Our target was a YdhG-like domain-containing protein from Cytophagales, possibly just one domain of it: MSPLEAYFDEKPEPLKGTLVALKQIIMSSDSQIEIAFKYRTAFFCIANKNVCYLSINTKGQLYIGFILGYKLQHPSLAVEGRKQIKVYYVDPNEDINLEELQEILHEVVALY

We started from this 64-residue, three-helix minibinder: MKELYLDKKLFEEIMKEVEEAFEEEGDEAKNYFKDLADDFKNMGKDRESRVLYAAIKEALKKYQ

Backbone model:
């Protein structure tokens, strides 16, 4: 089992199912997106440039971090003291807001 | 001994990943790794998270 496969496989439900769904949604947004295991988490890249990543903070909150966040205007993105990165929080106990996330990803992939 | 070896191995792995990002993305990587370092510092209290943070901070010093 690769480190990337293990990253997803080791997570308890409902977190695992949500992470797998996020991966599929992100990968579907642009055919150029490739996934990699970097910095001990799942990173998504276009042409070897980091685009976004999955992360879980110390409070147990899951989010997608967007590397070019300062170029994104979507109102659902949070800054929280960051200089460049913006984050999109996802609650594993609720359905993913697919329309909202797709709006964000549409803006994101246009930057690459 | 075993923990030290694994810490060194992880540190070097992360350093290499950061260096590759600097080569590909230049100064933009410097900016977002400052955010990532802070995020990873706050990810957890475990040894692996501390090694990850230390490696990113060291890489940032190297490429100032």
């Amino acid at each position: 089992m690769s480190p990337l496969e293990a990253y997803f496989d080791e997570k308890p439900e409902p977190l695992k199912g949500t992470l797998v769904a996020l991966k599929q949604i992100i990968m579907s947004s642009d055919s150029q997106i490739e996934i990699a295991f970097k910095y001990r988490t799942a990173f998504f890249c276009i042409a070897n440039k980091n685009v976004c990543y999955l992360s879980i903070n110390t409070k147990g909150q899951l989010y997608i971090g967007f590397i070019l966040g300062y170029k994104l205007q979507h109102p659902s993105l949070a800054v929280e003291g960051r200089k460049q990165i913006k984050v999109y929080y996802v609650d594993p106990n609720e359905d993913i807001n697919l329309e909202e996330l797709q709006e964000i990803l549409h803006e994101v992939v246009a930057l690459y | 001994m075993k923990e030290l070896y694994l810490d060194k191995k992880l540190f070097e792995e992360i350093m290499k990943e950061v260096e590759e990002a600097f080569e590909e993305e230049g100064d933009e990587a410097k900016n977002y790794f400052k955010d990532l370092a802070d995020d990873f510092k706050n990810m957890g209290k475990d040894r692996e998270s501390r090694v990850l943070y230390a490696a990113i901070k060291e890489a940032l010093k190297k490429y100032q």

The site took in the target's loop residues Y39 and R40, the strand residues F43, Y53 and Y63, and another loop running from R82 to I85. Every structure and binding effect you will hear about was predicted from modelled interfaces, not measured. Each step mutated the best binder so far, which I will call the parent.

We began with S49→G in helix 3, where the serine had no steady contact with the target. Once it was introduced, the design became a tighter predicted binder, and the new parent. Glycine made no lasting contact either, so the interface offered no explanation.

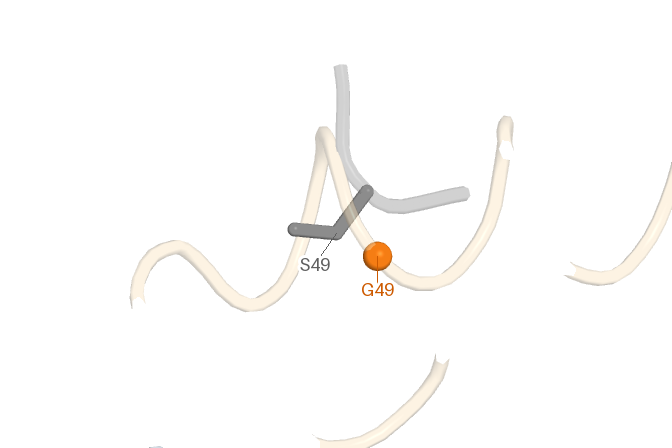
Here is S49→G with no target residue in range; close-ups show old side chains in gray, new ones in orange and target residues in blue. In every panel, a dashed line is a polar contact in that particular model; the description keeps to bonds found in a majority of the models.

Next came E28→I in helix 2. The glutamate had reached the target's L68 and Y70 at the start, but held no steady contact in this parent. Computed against the parent, the mutation was strongly negative for binding. Isoleucine only grazed the target's L68 and Q84, and binder E25 lost a hydrogen bond to the backbone of target N50, perhaps a sign that this edge had loosened.

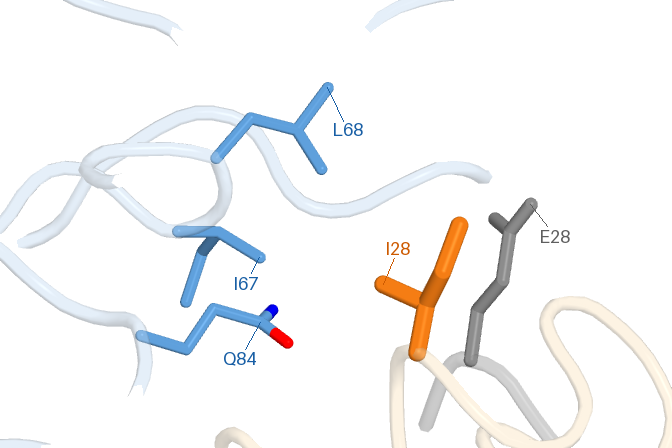
E28→I is shown with target I67, L68 and Q84.

G44→F changed a loop glycine whose backbone hydrogen-bonded to that of target I56. With it in the sequence, predicted affinity was about unchanged, and the parent stayed. Phenylalanine lay against target R40 and binder D46 formed a salt bridge there, but helix 1 gave up contacts, so gains and losses may have cancelled.

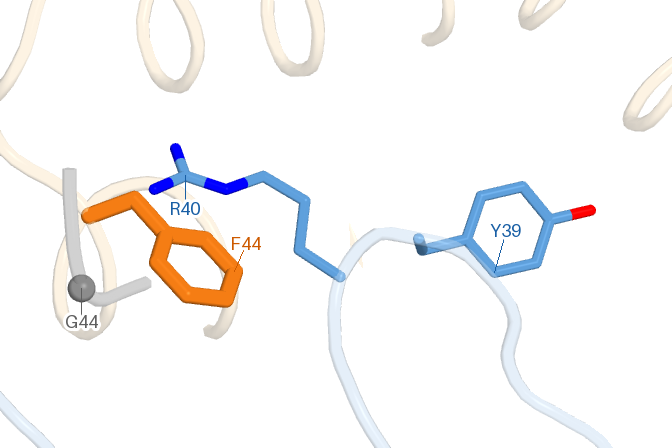
G44→F is shown with target Y39 and R40, the old binder laid onto the new pose.

V18→S replaced a helix 1 valine that rested on target Y39. Carrying it, the binder was predicted to bind better than the parent, and took its place. Serine hydrogen-bonded to Y39 through both side chain and backbone, and binder I56 now reached the same tyrosine. A small polar residue probably let it settle in.

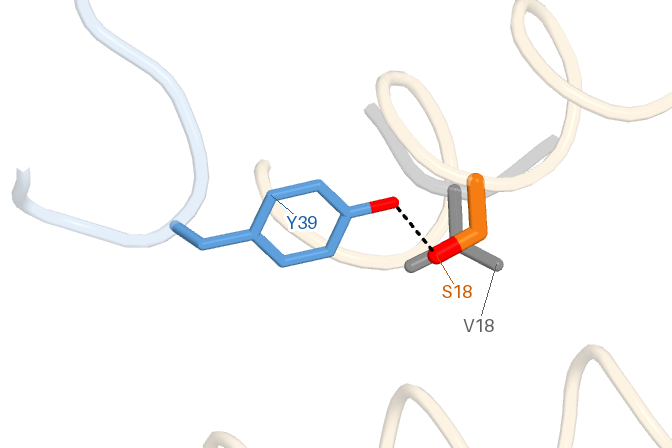
V18→S is shown with target Y39.

Then we had I14→V + E17→Q + D35→E. I14 touched target Y39, E17 lay along target K38 and Y39, and D35 hydrogen-bonded to the backbone of target K83, Q84 and I85. For this variant, the predicted strength of binding shrank. The replacements kept most of those contacts, but binder E28 left target L68 and binder D39 lost its bond to target Y63. The longer glutamate may have nudged helix 2, though no mutation could be singled out.

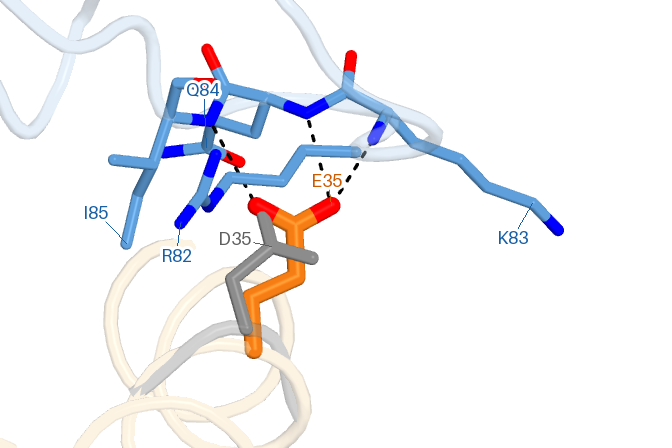
D35→E is shown with target R82, K83, Q84 and I85.

N31→K + F33→L + L36→Y all fell in helix 2. N31 brushed target Q84, F33 brushed target Y39, and L36 sat against target Y53 and I85. Once these were introduced, the design became a tighter binder in the model, and all three were carried forward. K31 and L33 stayed marginal, while Y36 met the target's Y39, F43 and Y53. An aromatic ring plausibly suited that aromatic patch, but the credit belonged to the set.

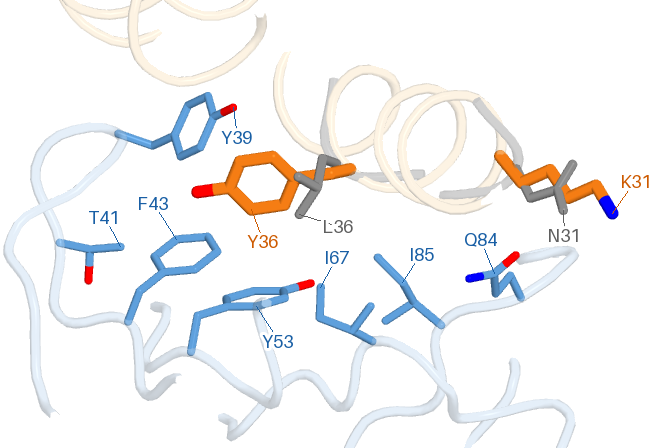
L36→Y and N31→K are shown with target Y39, T41, F43, Y53, I67, Q84 and I85.

S18→W replaced the serine that hydrogen-bonded to target Y39. The computed effect, relative to the parent, was heavily negative for binding. Tryptophan hardly reached Y39, the serine's bonds were gone, and binder E25 and E28 lost hydrogen bonds too. The ring was presumably too bulky for this spot.

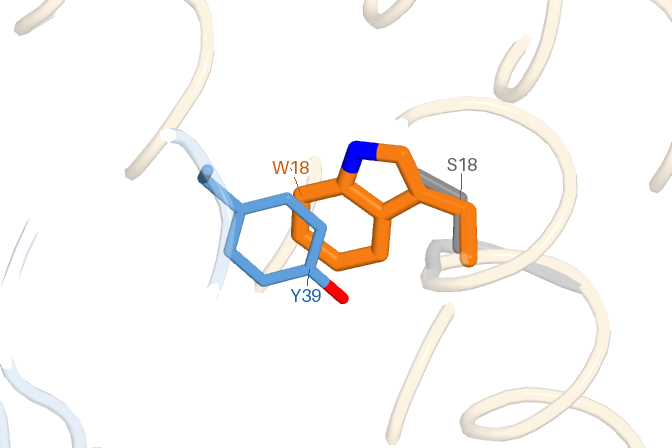
S18→W is shown with target Y39.

D35→Y altered the aspartate that held the backbone of target K83 to I85. With tyrosine in the sequence, predicted affinity was much lower. The ring lay against target I67, Y70, Q84 and I85, the hydrogen bonds vanished, and the whole binder shifted. A compact carboxylate can accept several backbone hydrogen bonds at once, and packing apparently could not replace them.

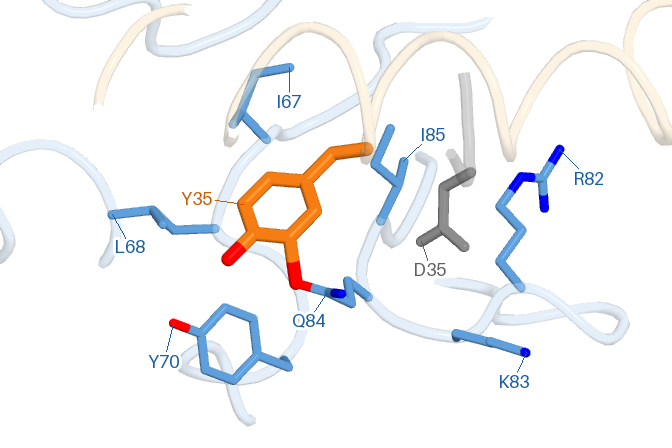
D35→Y is shown with target I67, L68, Y70 and R82 to I85.

I56→F changed a helix 3 isoleucine that leaned on target Y39. Carrying it, the binder was expected to bind far worse than the parent. No reliable bound structure emerged, so crowding by the ring was only a guess.

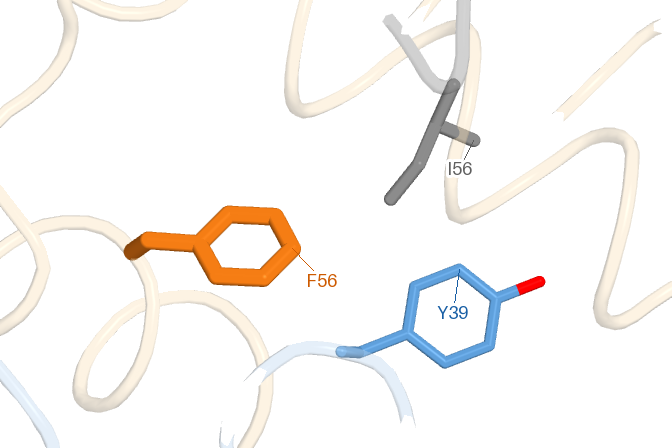
I56→F is shown with target Y39, the variant laid onto the parent's pose.

I56→G removed that same side chain from beside target Y39. Here the computed strength of binding shrank drastically, again without a dependable pose. Since both larger and smaller residues fared badly, isoleucine's size probably mattered, whether for cradling Y39 or for holding the helices together.

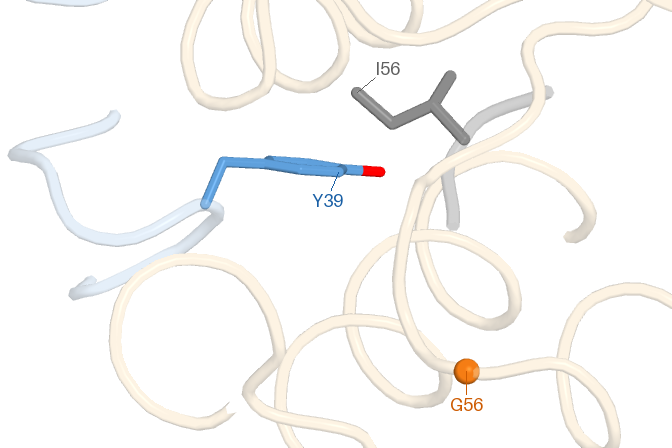
I56→G is shown with target Y39, the variant laid onto the parent's pose.

One turn away, L52→W replaced another residue packed against target Y39. Once it was introduced, the design became a much weaker predicted binder. Tryptophan lay on target R40 instead, and binder E48 stopped packing there. Likely it could not fit where leucine had, and displaced its neighbour.

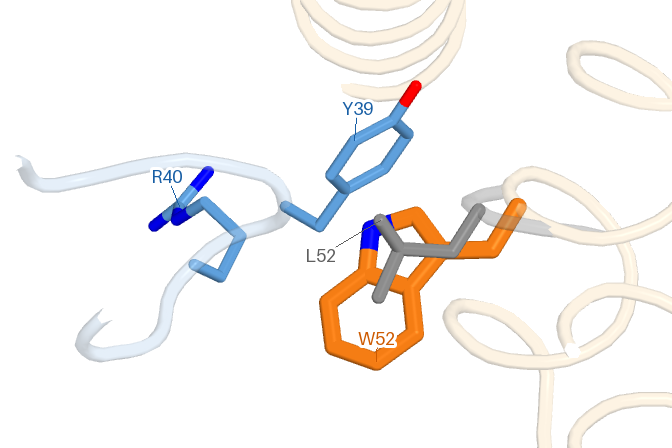
L52→W is shown with target Y39 and R40.

E17→D shortened the glutamate that lay along target K38 and Y39 and hydrogen-bonded to the Y39 backbone. Computed against the parent, it was essentially flat for binding, and was not kept. Aspartate preserved those contacts, and binder E13 gained a salt bridge to target R40. Either acid seemed to serve.

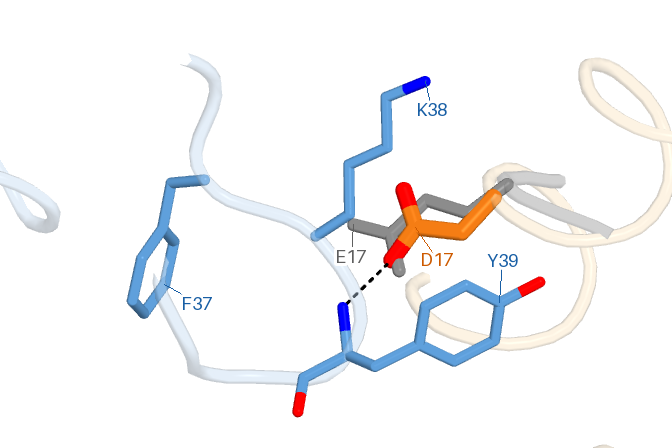
E17→D is shown with target F37, K38 and Y39.

E17→L put a hydrocarbon in place of that same hydrogen-bonding glutamate. With it in the sequence, modelled affinity was lower. Leucine still touched target K38 and Y39, but could not bond to the backbone. That loss, perhaps along with the missing negative charge beside K38, was the likely cost.

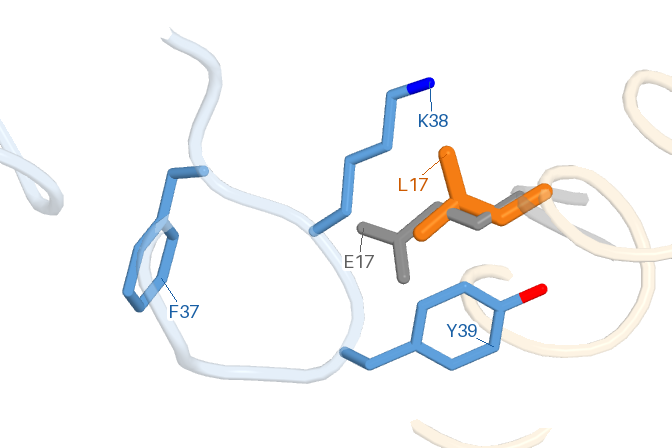
E17→L is shown with target F37, K38 and Y39.

We then saw E28→I + Y36→L + G49→S. By now E28 touched target L68 and hydrogen-bonded to target Y70 and Q84, Y36 occupied the aromatic patch, and G49 had no steady partner. Carrying all three, the binder was predicted to bind much like the parent, which stayed. I28 rested on L68 and bonded to Q84 through its backbone, L36 returned to target Y53 and I85, and S49 remained out of contact. The contacts did not explain why two reversions and a previously costly mutation came out even; their effects seemed to depend on context.

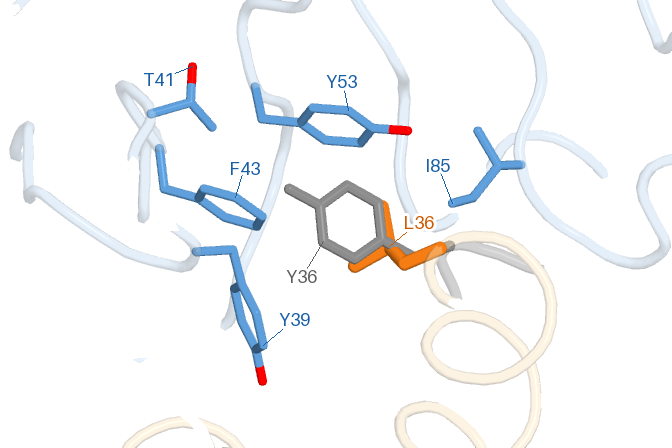
Y36→L is shown with target Y39, T41, F43, Y53 and I85.

K31→S changed a lysine that only skimmed target Q84. For this variant, the predicted strength of binding persisted at about the same level, and the lysine was retained. Serine hydrogen-bonded to Q84, but at the rim such a bond may be worth little more than one to water.

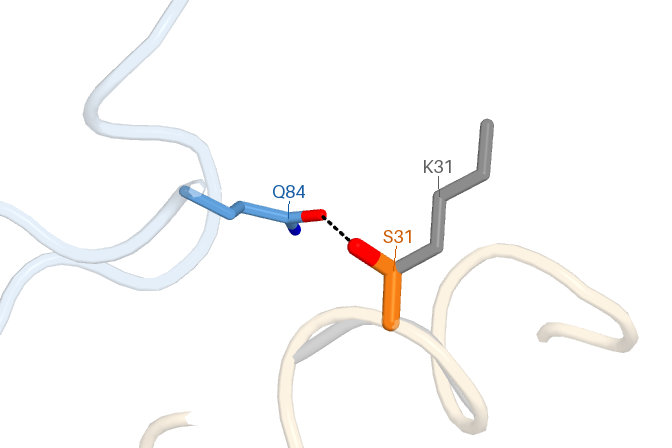
K31→S is shown with target Q84.

L10→R + I14→Y + D39→M replaced a leucine against target R40, an isoleucine against target Y39, and an aspartate that bonded to target Y63 and formed a salt bridge with target R82. Once these were introduced, the design became a far weaker predicted binder, with no trustworthy pose. Repulsion from R40, crowding at Y39 and the lost salt bridge were all plausible, and could not be separated.

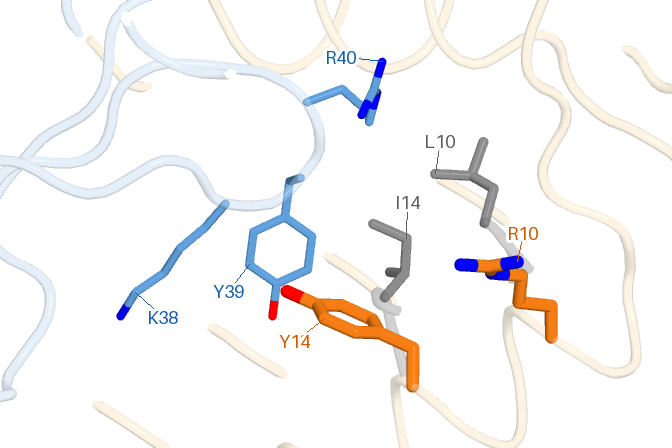
I14→Y and L10→R are shown with target K38, Y39 and R40, the variant laid onto the parent's pose.

The best design therefore carried V18→S + N31→K + F33→L + L36→Y + S49→G. It had a confidently modelled interface and was predicted to bind far better than the start: MKELYLDKKLFEEIMKESEEAFEEEGDEAKKYLKDYADDFKNMGKDREGRVLYAAIKEALKKYQ

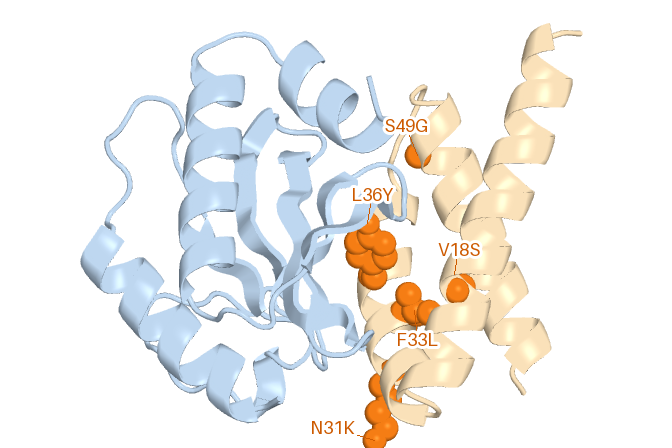
The final complex shows the target in pale blue, the binder in pale orange and the changed side chains as orange spheres.

So what did this target want? Above all, the predictions favored a close fit around its Y39: a small hydrogen-bonding serine at binder position 18, an acid at 17, and medium-sized aliphatic residues at 52 and 56, with I14 alongside. They also favored a short acid at binder position 35, facing the backbone of target K83 to I85.

The best design also set binder D39 against target R82, and binder L10 and E48 against target R40, though none was tested alone. Tyrosine or leucine could serve at binder position 36, position 31 was tolerant, and glycine at 49 helped for reasons unseen. The things the predictions argued against were bulky rings at binder positions 18, 35, 52 and 56, an empty space at 56, and trading the acid at 17, or at 28 on its own, for a hydrocarbon.